Designing a minibinder against the bacterial ribonuclease P protein

The target, the protein component of bacterial ribonuclease P: MNFREDYGLPKNQRLLKVAEFNAVYSRGIAYHHRFFVLFVLEVAPLAKAAPLSPVDSTVRRVGIVAGKKVGGAVKRNRAKRLLREAYRLNKNKLIQGLDIVLVAKRNLPDLTFHEVEKNLLYIFKKANILKKEAAPLS

The starting design, an 88-residue minibinder: ESLENPGEDLTFEEFQEEADEVAEYAEKDTEENREKIRKVIRKIVREFGFEALNLLVFYVMVLDSDGDLEITEEELREIVDEVAEEMQ

In silico complex, binder last:
Amino acid sequence: MNFREDYGLPKNQRLLKVAEFNAVYSRGIAYHHRFFVLFVLEVAPLAKAAPLSPVDSTVRRVGIVAGKKVGGAVKRNRAKRLLREAYRLNKNKLIQGLDIVLVAKRNLPDLTFHEVEKNLLYIFKKANILKKEAAPLS
Amino acid sequence: ESLENPGEDLTFEEFQEEADEVAEYAEKDTEENREKIRKVIRKIVREFGFEALNLLVFYVMVLDSDGDLEITEEELREIVDEVAEEMQ
């Protein structure tokens, strides 16, 4: 049973500033999907000679975006909520030291939560950012 | 009252709304839409600085993952560069 502390999205786990989003868009890797786009920037590999920064390497941050093509405010808010909830419940499956942007596409609000979650996990695997099952000492 | 408490950076939300307008205007390449794009670019520079213009181009092109925009990335970048130069 997990403690609920780790399922929150406090301010230090969110991308808030234009410069933070700019870094992910310009230096990150885009993974396109039918219902959204995933951008991933690995902070630790950018400092390859330096150790993983404890400040950034222990924190994952996410920005969630739904543009006008998604629809009106209600649809955009639903798209954001679906992505945020799917991310929040699954973020502990990701490696650390990530800045992530999720951009909703037009059809995302039509999906159920389980469909969004399944597709999000699929793209996380394709981006190779899921933790390996290294709990066994392999 | 409740809007002030989400903890999100209002600056990014304003940027996003303006960038969405640019993406929408870029769907059809008309003189009217190009002028609307220039107007929004000037507003973005005044509010967020010139550094936000790179983000604008990438945001618009990522939002149009289908490639349906009539104004291309190269054309948008030219418009951005022209406006940025005029504002300096």
């Amino acid at each position: 049973m997990n403690f609920r502390e780790d399922y929150g999205l406090p301010k230090n786990q969110r991308l808030l500033k234009v410069a933070e989003f700019n870094a992910v868009y310009s230096r990150g890797i885009a993974y396109h999907h039918r219902f959204f786009v995933l951008f991933v920037l690995e902070v630790a590999p950018l400092a390859k000679a330096a150790p993983l920064s404890p400040v950034d390497s222990t924190v994952r941050r996410v920005g969630i975006v739904a543009g006008k093509k998604v629809g009106g405010a209600v649809k955009r808010n639903r798209a954001k909520r679906l992505l945020r909830e799917a991310y929040r419940l699954n973020k502990n499956k990701l490696i650390q030291g990530l800045d992530i942007v999720l951009v909703a596409k037009r059809n995302l609000p039509d999906l159920t939560f389980h469909e969004v979650e399944k597709n999000l996990l699929y793209i996380f695997k394709k981006a190779n950012i899921l933790k390996k099952e290294a709990a066994p000492l392999s | 009252e409740s809007l002030e408490n989400p903890g999100e950076d209002l600056t990014f939300e304003e940027f996003q709304e303006e960038a969405d307008e640019v993406a929408e205007y870029a769907e059809k390449d008309t003189e009217e839409n190009r002028e609307k794009i220039r107007k929004v670019i000037r507003k973005i520079v005044r509010e967020f600085g010139f550094e936000a213009l790179n983000l604008l181009v990438f945001y618009v092109m990522v939002l149009d993952s289908d490639g349906d925009l009539e104004i291309t990335e190269e054309e948008l970048r030219e418009i951005v560069d022209e406006v940025a130069e005029e504002m300096q």

The site combined a helix bearing V18, F21, N22 and Y25, hydrophobic strand residues including F39, V65 and V103, and a stretch running from A66 and G67 into K68 and K69. The binder met this target surface mainly with its first and third helices. Nothing here was measured; every structure and every effect on binding is a prediction. Each candidate carried one mutation in the parent sequence, meaning the best binder up to that point.

1. L63Q replaced a leucine in the binder's third helix that only grazed target G67, K69 and V103. Binding probably improved, and this candidate became the parent sequence. The glutamine hydrogen-bonded to the backbone of target G67, and the backbone of binder E51 gained a bond to target N22. Exposed target backbone likely suited an amide better than a purely hydrophobic side chain.

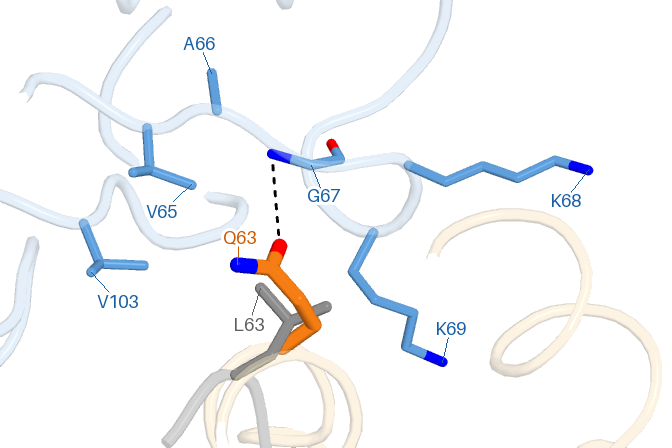
L63Q, with the old side chain in gray, the new one in orange, and target residues including G67, K69 and V103 in blue. Each close-up shows one of several predicted models, with close polar atoms joined by dashes; the description keeps to bonds found in a majority of the models.

2. Q16W changed a first-helix glutamine that, in this parent, lightly touched target V65, A66, G67 and K80. Predicted binding deteriorated sharply. The tryptophan rested against target F21 and V65, but binder L55 lost its packing with target N22 and Y25, as did binder F48 with target V18. Accommodating the bulky ring may have disturbed the rest of the interface.

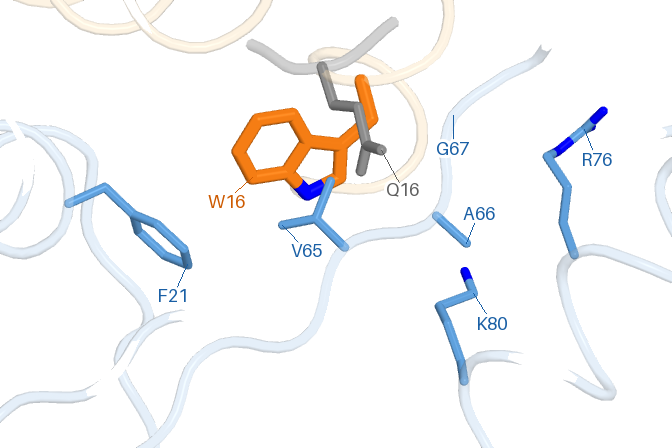
Q16W beside target F21, V65, A66 and G67.

3. A84V altered a fourth-helix alanine with no lasting target contact. With this mutation, computed affinity was about preserved, and the parent sequence stayed. The valine did not engage the target either, which probably explains the indifference, although binder Y59 lost its packing against target V65.

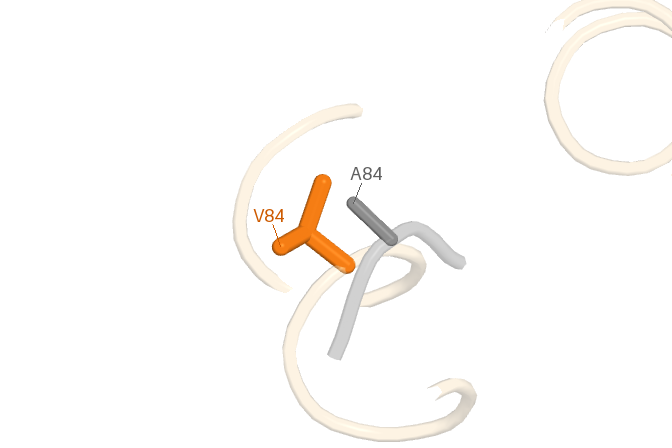
A84V, with no target residue near enough to show.

4. F48K replaced a second-helix phenylalanine that lay against target V18. The candidate was predicted to bind less strongly than the parent sequence. Lysine found no stable partner, and the bond from binder E51 to target N22 disappeared. Binder L10 gained packing with target V18, but apparently could not make up for the aromatic ring.

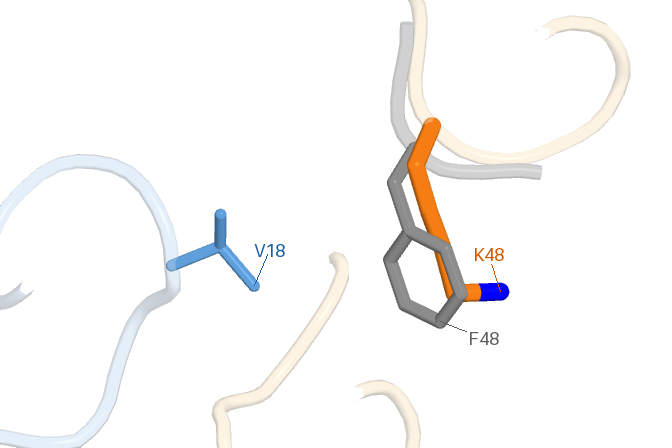
F48K and target V18.

5. A52N changed a loop alanine that just brushed target V18. The model suggested that this enhanced recognition of the target, so it was carried forward with L63Q. The asparagine packed against target V18 and hydrogen-bonded to target N22, plausibly because its short amide could reach both. Contacts also shifted elsewhere, with binder E27 replacing binder D64 in a salt bridge to target K69.

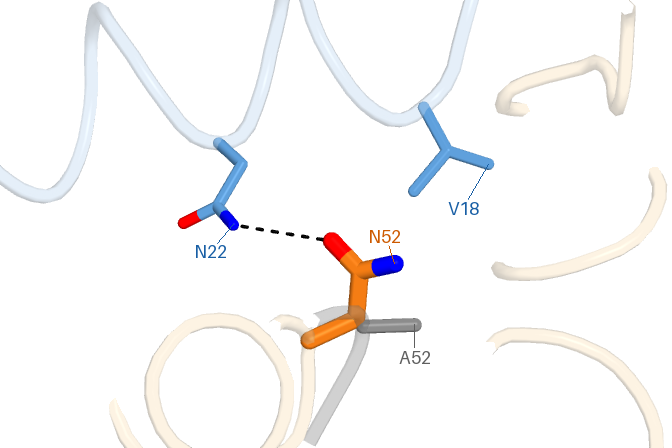
A52N with target V18 and N22.

6. F12L swapped a first-helix phenylalanine that sat against target F21 and V65 and shared a backbone hydrogen bond with target L16. The candidate probably bound far worse. Leucine kept those contacts and added packing with target L16 and V18, while several third-helix contacts rearranged. Touching more residues seemingly did not replace the fit of a large, flat ring.

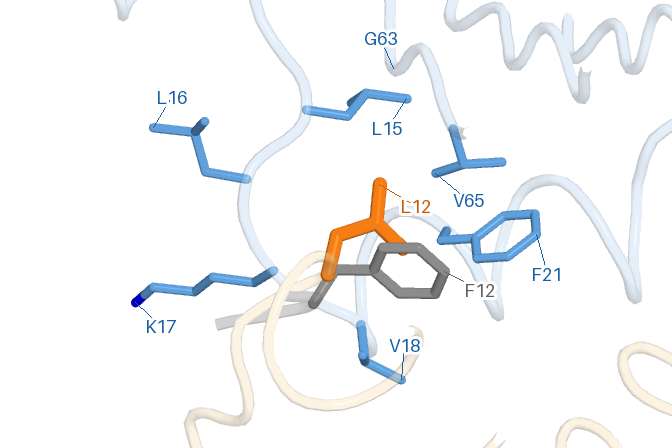
F12L among target L16, V18, F21 and V65.

7. E51S shortened a loop glutamate whose backbone hydrogen-bonded to target N22. Binding probably weakened. Serine retained that bond and nothing changed elsewhere, so the contacts do not explain the result.

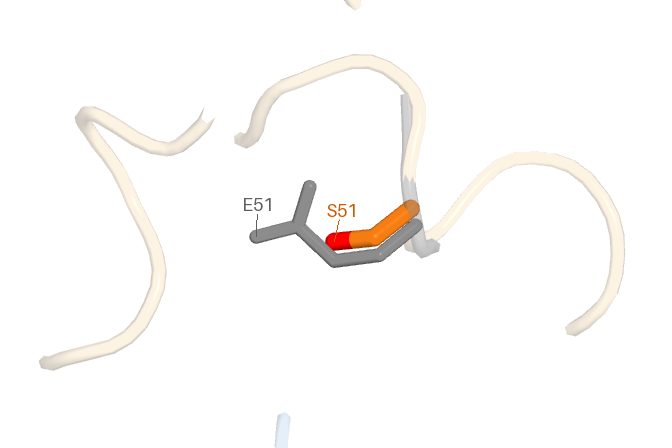
E51S, with no target residue close enough to be drawn.

8. E24I replaced a first-helix glutamate that skimmed target K68. Modelled binding held roughly steady, and the mutation was not kept. Isoleucine packed against that lysine, and binder Q16 gained a bond to the backbone of target A66. Packing against a flexible, charged side chain may have been worth little.

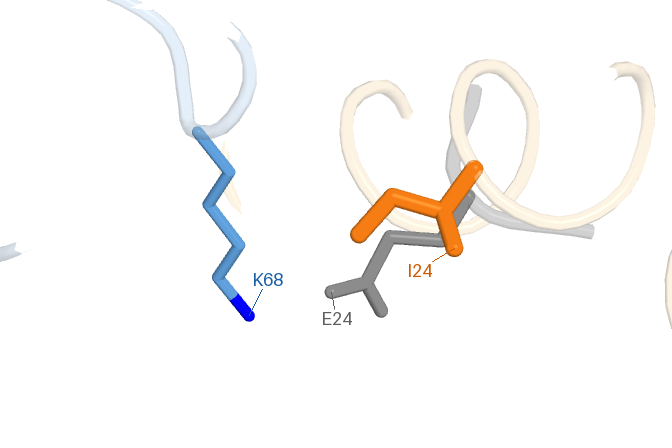
E24I next to target K68.

9. L55M changed a third-helix leucine nestled against target N22 and Y25. With methionine there, predicted affinity slipped. It kept both partners and reached target F21, but binder F15 lost its packing with target V18, as did binder F58 with target S26. The longer, more flexible chain may have seated the helix less well.

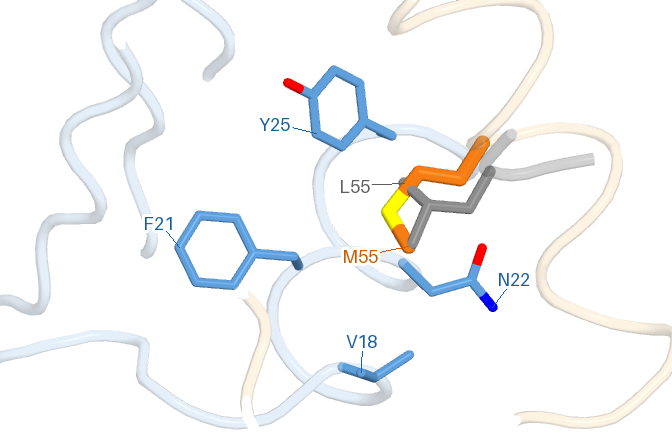
L55M facing target V18, F21, N22 and Y25.

10. N52Q lengthened the loop asparagine that contacted target V18 and hydrogen-bonded to target N22. This candidate was expected to bind less strongly than the parent sequence. Glutamine made the same contacts, leaving the cause unclear, though holding its extra rotatable bond in place may have carried a cost.

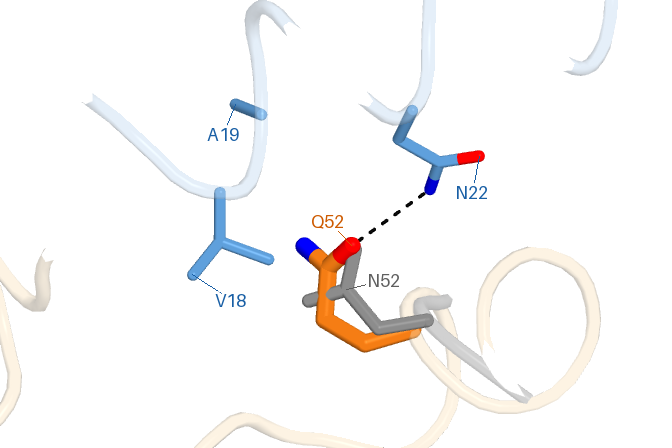
N52Q with target V18, A19 and N22.

11. L10D replaced a loop leucine whose backbone hydrogen-bonded to the backbone of target V18. The model suggested little effect on recognition, and the parent sequence was retained. Aspartate preserved the bond, so this main-chain contact apparently did not need a hydrophobic side chain.

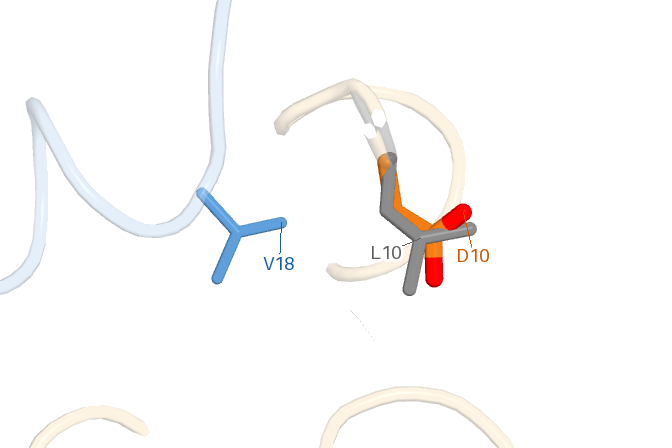
L10D beside target V18.

12. L55G removed the third-helix side chain that lay against target N22 and Y25. The candidate probably bound much worse. Glycine scarcely reached target N22, and binder F48 and E51 lost their contacts with target V18 and N22, respectively. It likely left a gap and loosened the helix; together with the methionine result, this suggested that both bulk and shape mattered here.

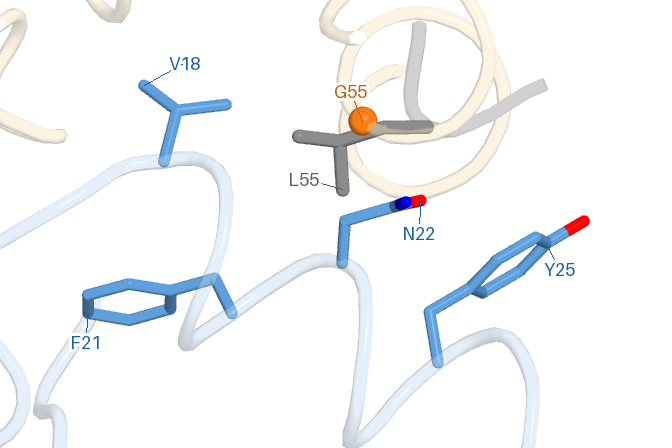
L55G opposite target V18, F21, N22 and Y25.

13. Y59G removed a third-helix tyrosine that, in this parent, made only glancing contact with target Y25, V65 and G67. Binding probably deteriorated greatly. The binder could no longer be placed reliably on the target, so there were no new contacts to interpret. The ring may have supported the interface more than its contacts implied, or glycine may have destabilized the helix.

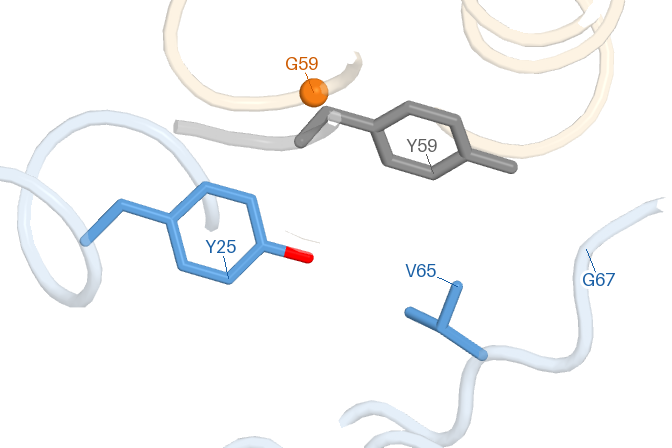
Y59G with target Y25, V65 and G67.

14. F12M exchanged the phenylalanine resting on target F21 and V65 for methionine. Predicted binding fell far below that of the parent sequence. Methionine kept the backbone bond to target L16 and the packing with target F21, but lost target V65, and binder N52 lost its bond to target N22. As with leucine, a hydrophobic chain seemed a poor substitute for the ring.

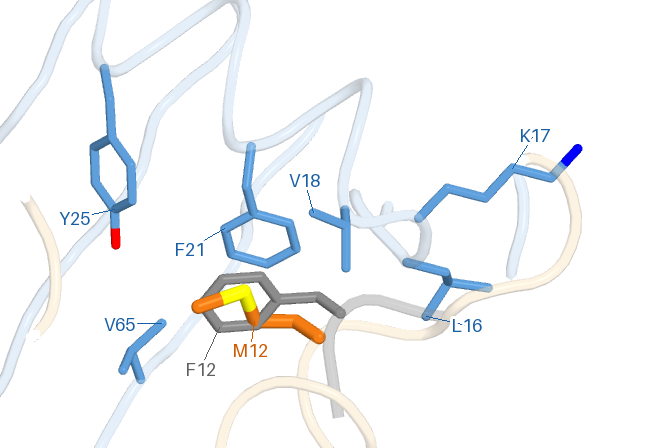
F12M among target L16, V18, F21 and V65.

15. L10V changed the loop leucine paired through its backbone with target V18. With this mutation, computed affinity dropped steeply. The bond survived and binder Y59 gained packing with target V65, so the contacts offer no explanation. Unlike leucine and aspartate, valine branches right beside the backbone, which might have strained the loop.

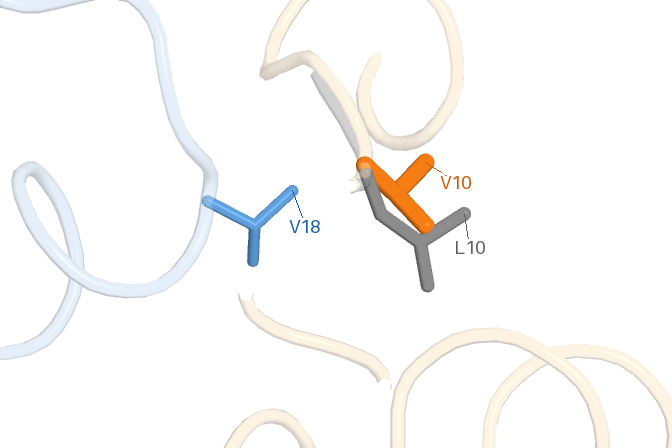
L10V beside target V18.

16. F58K replaced a third-helix phenylalanine that leaned on target Y25 and S26. The candidate was predicted to bind more strongly and became the parent sequence. Lysine still packed against target Y25 and also hydrogen-bonded to its backbone, while binder Q16 gained a bond to the backbone of target A66. A long carbon chain with a polar tip likely suited a spot offering both a ring and a backbone carbonyl.

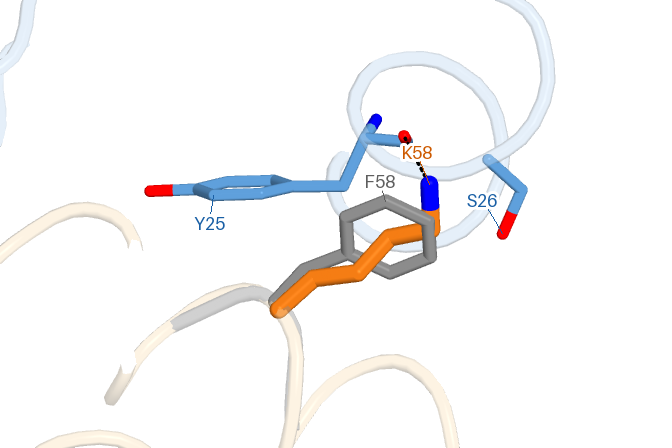
F58K with target Y25 and S26.

17. E24W changed the first-helix glutamate that lightly touched target K68. The candidate probably bound about equally well, and the mutation was left out. Tryptophan made no persistent target contact. Along with the isoleucine result, this suggested a peripheral, tolerant position.

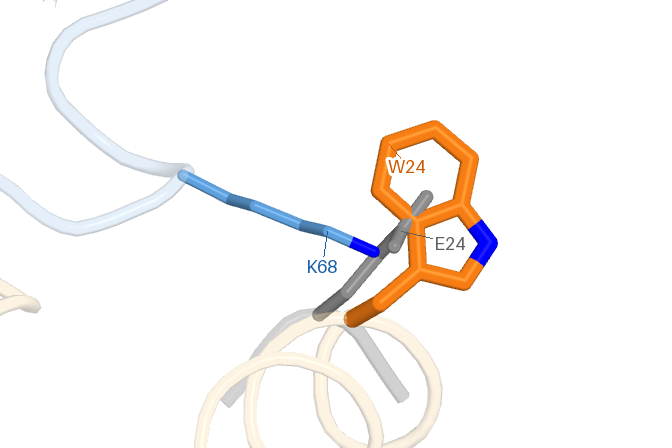
E24W and target K68.

The best design overall carried A52N, F58K and L63Q, and was predicted to bind far better than the start.

Its sequence: ESLENPGEDLTFEEFQEEADEVAEYAEKDTEENREKIRKVIRKIVREFGFENLNLLVKYVMVQDSDGDLEITEEELREIVDEVAEEMQ

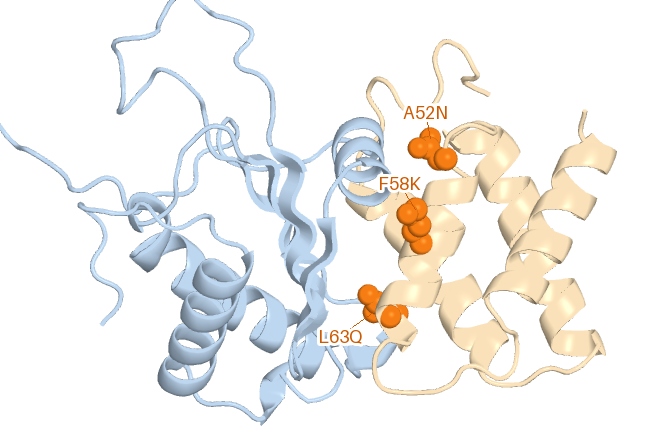
The final complex, with the target in pale blue, the binder in pale orange, and side chains that differ from the start as orange spheres.

For this target, the predictions favored a well-fitted hydrophobic center. Binder F12 covered target F21 and V65, binder F15 and F48 met target V18, and binder L55 lay against target N22 and Y25. Binder Y59 rested on target V65, and binder V62 on target V37, F39 and V103. Among the side chains compared, aromatic rings were preferred at binder positions 12, 48 and 59, and leucine at 55; positions 15 and 62 were not varied.

Around that center, they favored polar side chains of the right reach: asparagine at binder position 52 for target N22, lysine at 58 for the backbone of target Y25, and glutamine at 63. That glutamine first bonded to target G67, although in the final complex it packed against target K69. Glutamate was also preferred to serine at binder position 51.

The predictions argued against glycine at binder positions 55 and 59, tryptophan at 16, valine at 10 and lysine at 48. Even the conservative-looking swaps F12L, F12M, L55M and N52Q were disfavored, whereas the mutations at binder positions 24 and 84 made little difference.